The target is chloroplastic NAD(P)H-quinone oxidoreductase subunit I.

Target sequence: MPITICWALSAQALKILREPINLALFRRPLGRVYVIPERCKECGFCWSFCPMDVLERSDEFNPNGYRYPKVKSGKENDCVNCKMCSLICPELAIYTVEVS

Starting binder sequence: SDFFEEYIRELKEAKTKKEMRKVIREFMANVALYLLERGSEEAFLILRRYIYRFFRALEEGDKEAMIEAVREFHREFMAVLQ

Backbone model:
Amino acid sequence: MPITICWALSAQALKILREPINLALFRRPLGRVYVIPERCKECGFCWSFCPMDVLERSDEFNPNGYRYPKVKSGKENDCVNCKMCSLICPELAIYTVEVS
Amino acid sequence: SDFFEEYIRELKEAKTKKEMRKVIREFMANVALYLLERGSEEAFLILRRYIYRFFRALEEGDKEAMIEAVREFHREFMAVLQ
Repeated sequence: MPITICWALSAQALKILREPINLALFRRPLGRVYVIPERCKECGFCWSFCPMDVLERSDEFNPNGYRYPKVKSGKENDCVNCKMCSLICPELAIYTVEVS
Repeated sequence: SDFFEEYIRELKEAKTKKEMRKVIREFMANVALYLLERGSEEAFLILRRYIYRFFRALEEGDKEAMIEAVREFHREFMAVLQ
């Protein structure tokens, strides 16, 4: 495969690198976060990597003794449905749905 | 400039744990948006292999560990892009 073609495909695939990521995220439709508390094992990935800082560890425990994620007060309309939390959750305990 | 080079530069310039956290969250968001549009099982599995390293570096405030992890992720991630 020609080097020029490979370079062009890579550059095109990552073309959003030229703009601040927050601008790209603001163009996303709003999302709503759903948690399945009993699946959560408190790994911390979802609230550590949420790009809109929507998530925090709750003060509540699930039946297995783990504190599951919740939406921060005042950030209920800040989720941009990027799917990061569901992509990285090892237990599939959190997901988002588009809000119309 | 290259997406990864920009974030590596920002990580090097970060002076606090808060600044490092902001950079890595934006980096991860960009990766997530790419995967959402391009959906690649191979690229997704690479992200899954590095998430723990990113998490530990972030929790410990270990900037050098984070930079190393991002550089290694960059090489593997770019190698599977078509």

Every structure and binding outcome here is a computational prediction, not a measurement.

We begin with two binder edits, isoleucine 24 to leucine and arginine 48 to methionine, and the predicted verdict is strongly unfavorable. In the starting design, Ile24 on the second helix rests against the target's Phe49, while Arg48 on the third grazes its Leu87, Cys89 and Pro90. The variant has no reliable docked arrangement, and we cannot separate the edits' effects.

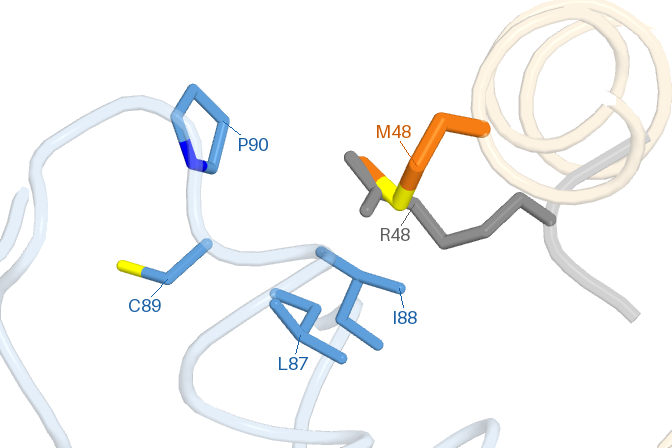
Arginine 48 to methionine near target Leu87, Cys89 and Pro90, with the old side chain gray, the new one orange and target residues blue. Here and below, any dashes link polar atoms that lie close in one sampled model; the text follows the consensus of the predictions, so the two can differ.

Relative to the running best, arginine 48 to valine alone is predicted to strongly disfavor complex formation. Again, the binder cannot be placed with confidence. Arginine's light contacts hardly explain this, though its length or charge may matter.

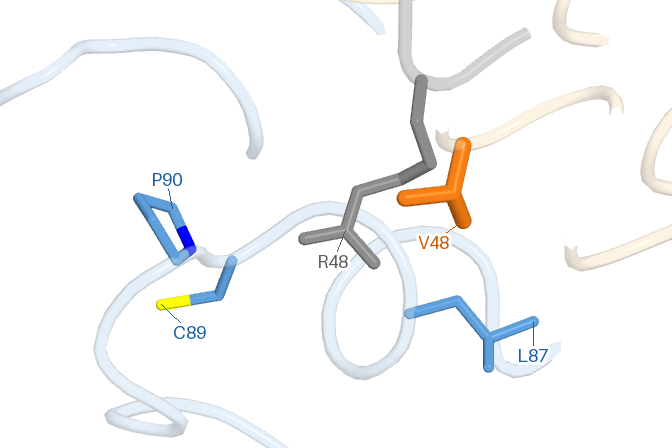
Arginine 48 to valine beside target Leu87, Cys89 and Pro90.

For alanine 29 to isoleucine, the model expects binding to fall sharply. Ala29, on the second helix, sits against the target's Pro51, and with isoleucine no convincing complex emerges. There is probably too little room for a branched side chain.

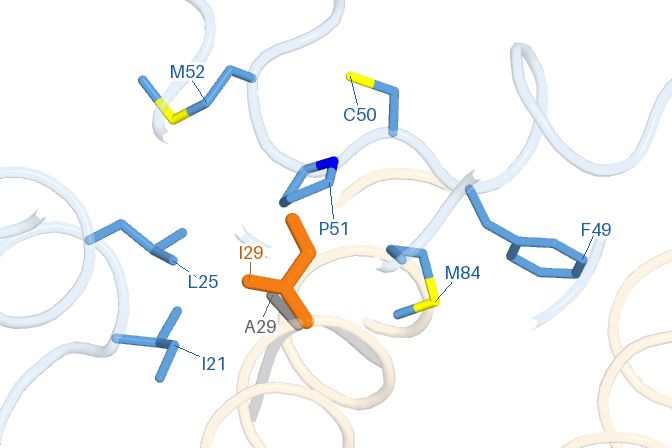
Alanine 29 to isoleucine, laid onto the earlier pose, near target Phe49, Pro51 and Met84.

Next comes phenylalanine 55 to histidine, predicted to stabilize binding. On the third helix, Phe55 lies against the target's Gly44, Phe45, Ser48 and Phe49. The binder shifts, and histidine keeps both aromatic partners while hydrogen bonding to Ser48. A ring with polar nitrogens plausibly suits this partly polar spot. This variant becomes the running best.

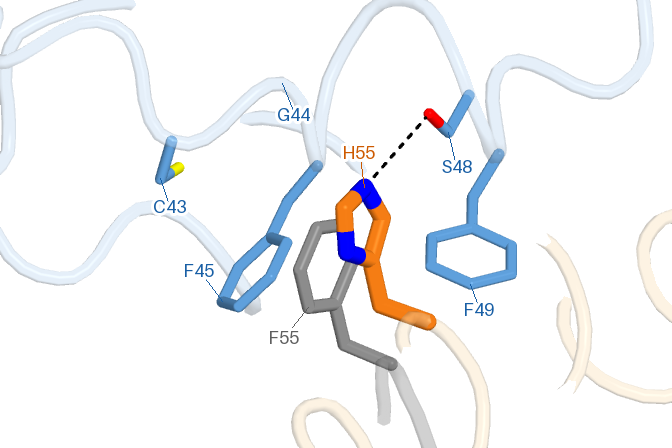
Phenylalanine 55 to histidine among target Phe45, Ser48 and Phe49.

Looking at leucine 36 to isoleucine, the computed verdict is neutral. This second-helix position trades the target's Cys82 for Leu87 while staying against Lys83. The exchange seems an even one, and leucine stays.

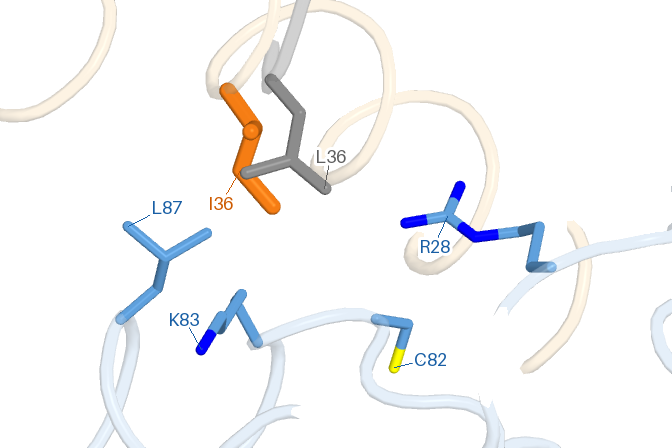
Leucine 36 to isoleucine near target Cys82, Lys83 and Leu87.

Together, leucine 36 to methionine and tyrosine 52 to arginine seem to leave predicted complex formation unaffected. Methionine keeps the target's Lys83 but loses Cys82. On the third helix, arginine leans on the target's Phe45 as tyrosine did, perhaps using its hydrocarbon stem. The binder's Arg38 also reaches target Leu9, but neither edit is kept.

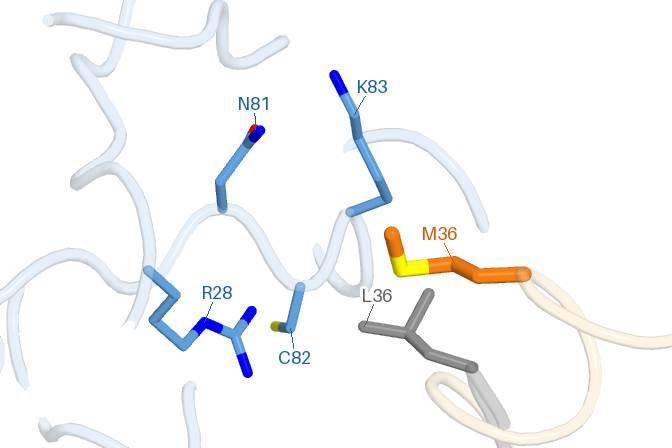
Leucine 36 to methionine near target Cys82 and Lys83.

For phenylalanine 54 to isoleucine, the model expects binding to hold. Either side chain reaches from the third helix to the target's Phe49, so hydrophobic contact may suffice without a ring. The binder's Phe3 loses target Leu17 at no apparent cost. The running best stands.

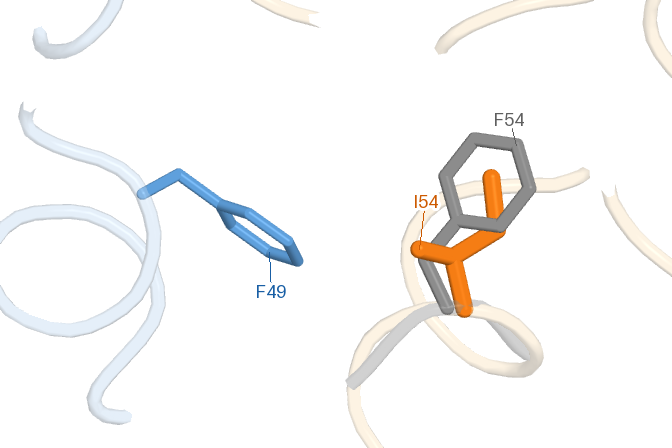
Phenylalanine 54 to isoleucine at target Phe49, with the old binder laid onto the new pose.

The following variant, leucine 33 to methionine, is also neutral in the prediction. The binder repositions, and this second-helix residue moves from the target's Trp7 to Phe26, exchanging one aromatic partner for another. The binder's Glu10 and Glu26 gain salt bridges to target Arg18, yet these bring no net benefit, and the edit is dropped.

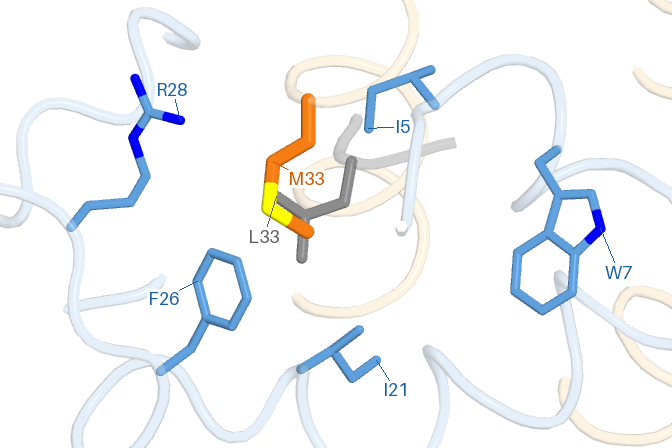
Leucine 33 to methionine near target Trp7 and Phe26.

With arginine 21 to histidine, the predicted verdict is again neutral. Arg21, on the second helix, only brushes the target's Ser48, whereas histidine hydrogen bonds to its backbone. As the pose adjusts, the binder's Ala32 and Leu47 meet target Cys82 and Ile88, but its Arg25 leaves target Phe49. Gains and losses may cancel, and the running best is unchanged.

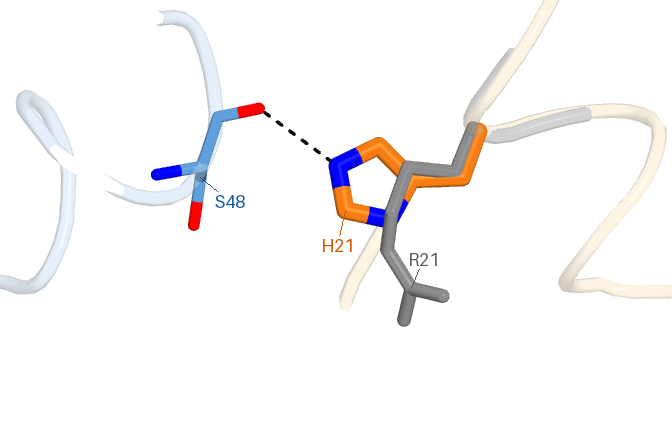
Arginine 21 to histidine at target Ser48, with the old binder laid onto the new pose.

Asparagine 30 to aspartate appears to leave modelled complex formation where it was. On the second helix, asparagine contacts the target's Ile16, while aspartate, in a shifted pose, merely skims Leu14, Leu17 and Arg18. The new charge makes no salt bridge itself, although the binder's Glu10 forms one with that arginine. We keep asparagine.

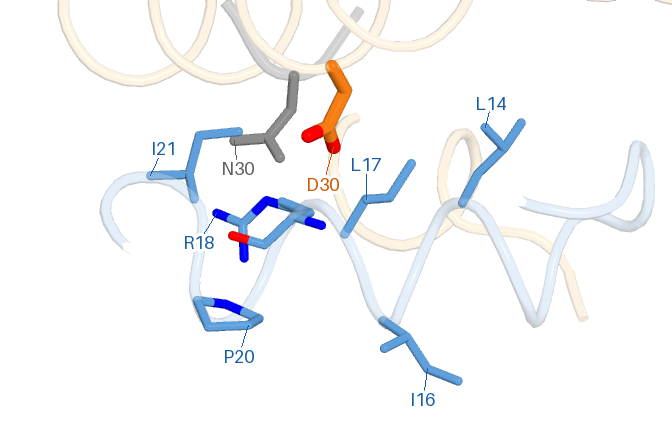
Asparagine 30 to aspartate near target Leu14, Ile16, Leu17 and Arg18.

For methionine 28 to isoleucine with arginine 48 to phenylalanine, the model expects a steep fall in binding. Met28, on the second helix, spans the target's Phe49 and Met84, while Arg48 lightly touches the stretch from Leu87 to Pro90. The variant finds no dependable pose. Losing arginine could be enough, given the valine result, so we cannot judge the edit at 28.

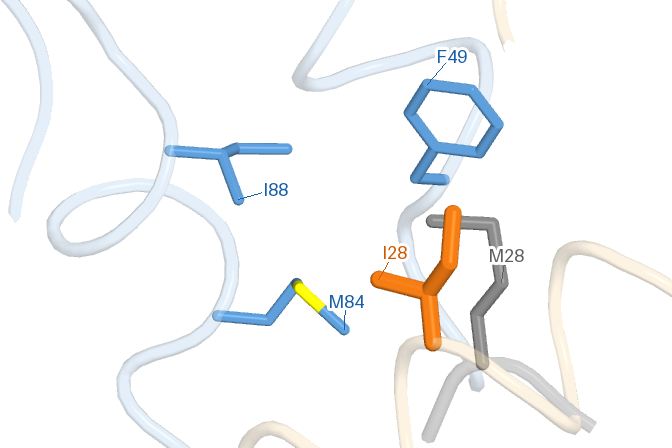
Methionine 28 to isoleucine near target Phe49, Met84 and Ile88.

Now we take isoleucine 51 to valine with phenylalanine 54 to histidine, a pair predicted to be strongly destabilizing. Both third-helix positions keep their target partners: Phe45, Phe49 and Ile88 for 51, and Phe49 for 54. But the binder moves, and its Arg25 loses backbone hydrogen bonds to target Trp47 and Ser48. A smaller or more polar side chain may fit this hydrophobic patch poorly, though neither edit is isolated.

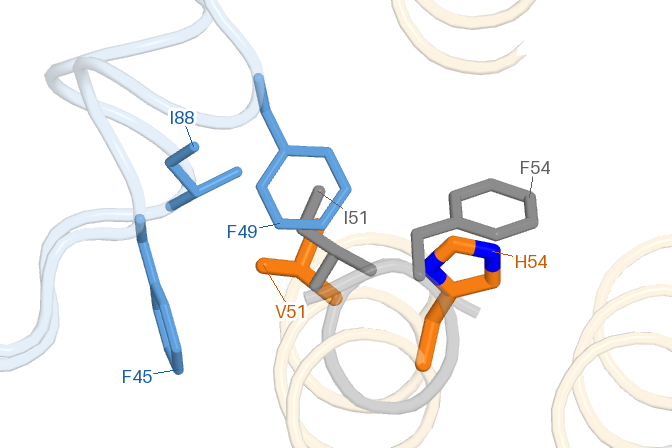
Isoleucine 51 to valine and phenylalanine 54 to histidine against target Phe45, Phe49 and Ile88.

Looking at alanine 32 to methionine with leucine 33 to aspartate, the computed verdict is unfavorable. In the shifted complex, methionine keeps the target's Met84 and adds Leu87, while aspartate gives up leucine's contact with Trp7 and only grazes Leu17. Charge near hydrophobic residues could be costly, as could extra bulk at 32.

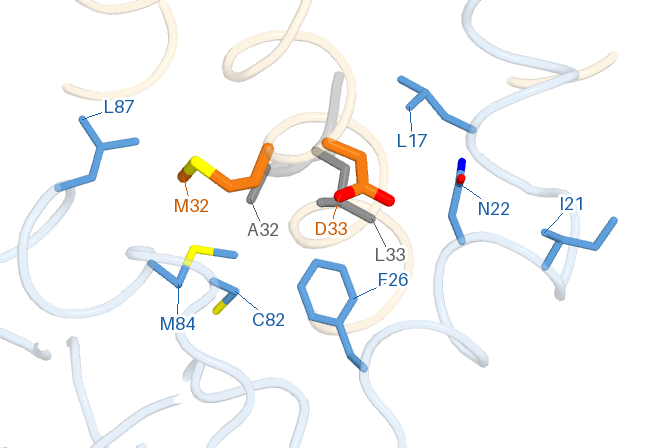
Alanine 32 to methionine and leucine 33 to aspartate near target Leu17, Met84 and Leu87.

Relative to the running best, arginine 21 to histidine with alanine 29 to glycine is predicted to strongly favor complex formation. Histidine again turns a glancing contact with the target's Ser48 into a backbone hydrogen bond. Glycine only skims target Leu14 and Pro51, where alanine pressed on the proline. The binder resettles, bringing its Val31 and Leu47 onto target Met84 and its Ala32 onto Cys82, although some contacts go, including the bond from its His55 to target Ser48.

Since His21 alone was neutral, glycine seems to make the difference, by itself or in partnership. Removing the methyl group may let the helix seat better, which fits the isoleucine result. Both edits join His55 in the new running best.

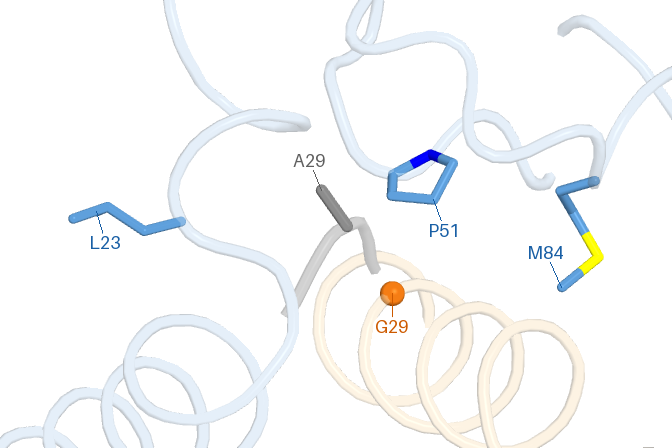
Alanine 29 to glycine near target Pro51 and Met84.

For leucine 35 to valine, the model expects binding to fall. Leucine barely reaches the target's Leu87, and the shorter valine makes no lasting contact. The pose changes, taking the binder's Met28 and Val31 off target Met84 and its Ala32 off Cys82, despite new contacts elsewhere. Leucine may help position the second helix, and it stays.

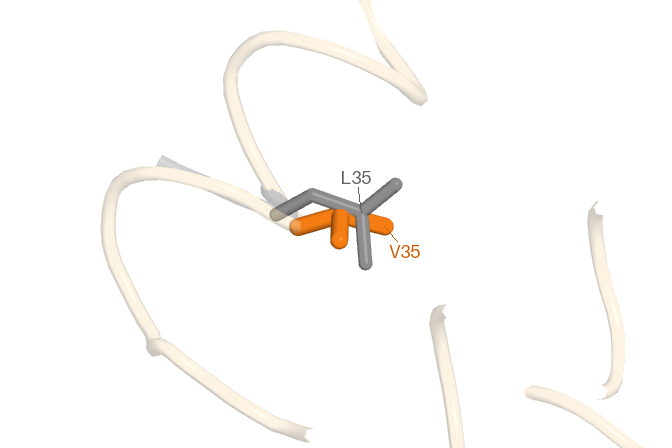
Leucine 35 to valine, with the old binder laid onto the new pose and no target residue close enough to draw.

Another variant combines leucine 36 to glutamine with phenylalanine 44 to lysine, and is predicted to be neutral. Where leucine now just brushes the target's Cys82, glutamine packs against it and hydrogen bonds to Arg28 and the backbone of Asn81 and Cys82. On the third helix, lysine retains phenylalanine's contact with target Leu87. The new bonds may only repay the cost of shedding water, or offset the lost ring. Neither edit is adopted.

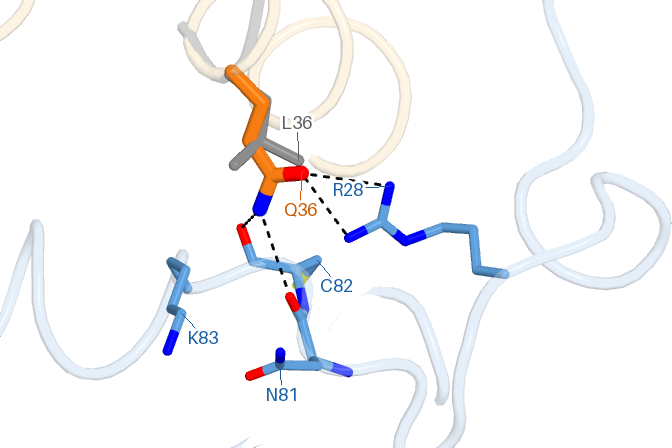
Leucine 36 to glutamine near target Arg28, Asn81 and Cys82, with the old binder laid onto the new pose.

Looking at leucine 47 to tyrosine with isoleucine 51 to leucine, the predicted verdict is strongly unfavorable. On the third helix, tyrosine keeps the target's Ile88 but swaps Met84 for Leu87, while Leu51 retains Phe45, Phe49 and Ile88. The binder shifts, its Ile24 leaving target Phe49, its Val31 leaving Met84, and its Arg25 losing the Trp47 backbone. Either change in shape could disturb a close fit.

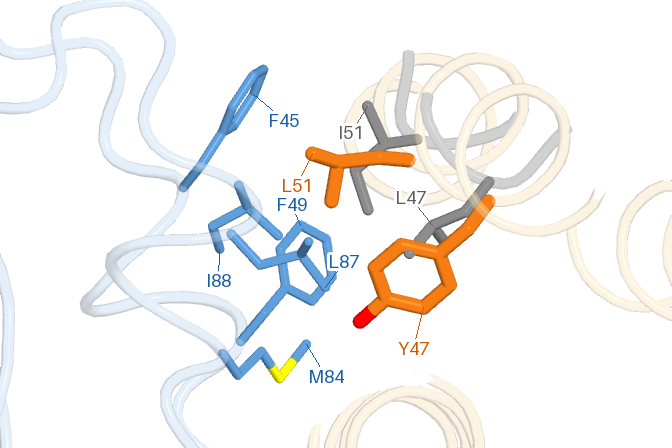
Leucine 47 to tyrosine and isoleucine 51 to leucine near target Phe49, Met84 and Ile88, with the old binder laid onto the new pose.

The best design overall therefore carries His21, Gly29 and His55. It has a confidently modelled interface and is predicted to bind far better than the start.

Final binder sequence: SDFFEEYIRELKEAKTKKEMHKVIREFMGNVALYLLERGSEEAFLILRRYIYRFHRALEEGDKEAMIEAVREFHREFMAVLQ

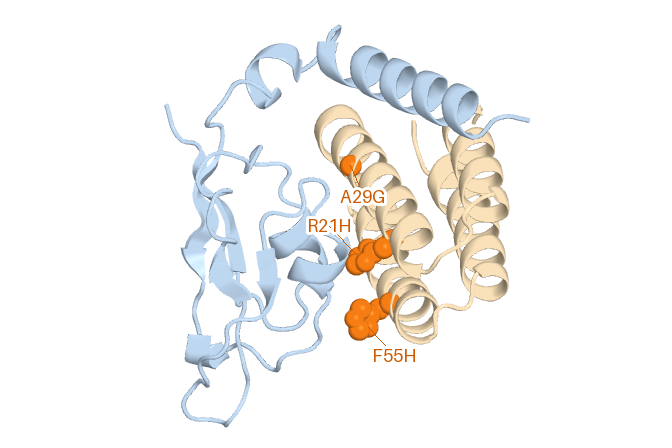
The final complex, with the target pale blue, the binder pale orange and side chains that differ from the start as orange spheres.

What does this target want? The predictions favor hydrophobic cover for its Phe45, Phe49, Met84 and Ile88. The binder's Ile24, Met28, Ile51, Phe54 and Leu58 surround target Phe49, while its Met28, Val31 and Leu47 cover target Met84. Around this core, they favor polar groups that meet the target's backbone: the binder's His21 bonds to Ser48, His55 to Cys43, and Arg25 to Trp47 and Cys50, with a salt bridge to Asp53 as well.

They also favor glycine at binder position 29, at least alongside His21, and keeping Arg48 and Leu35 despite their faint contacts. Position 36 tolerates varied side chains, and 54 accepts isoleucine. They disfavor bulk at 29 and, on the less certain evidence of paired edits, reshaping 47 or 51, placing histidine at 54, or combining bulk at 32 with charge at 33. In these models, how the helices sit on the hydrophobic patch seems to matter more than extra polar contacts at its edges.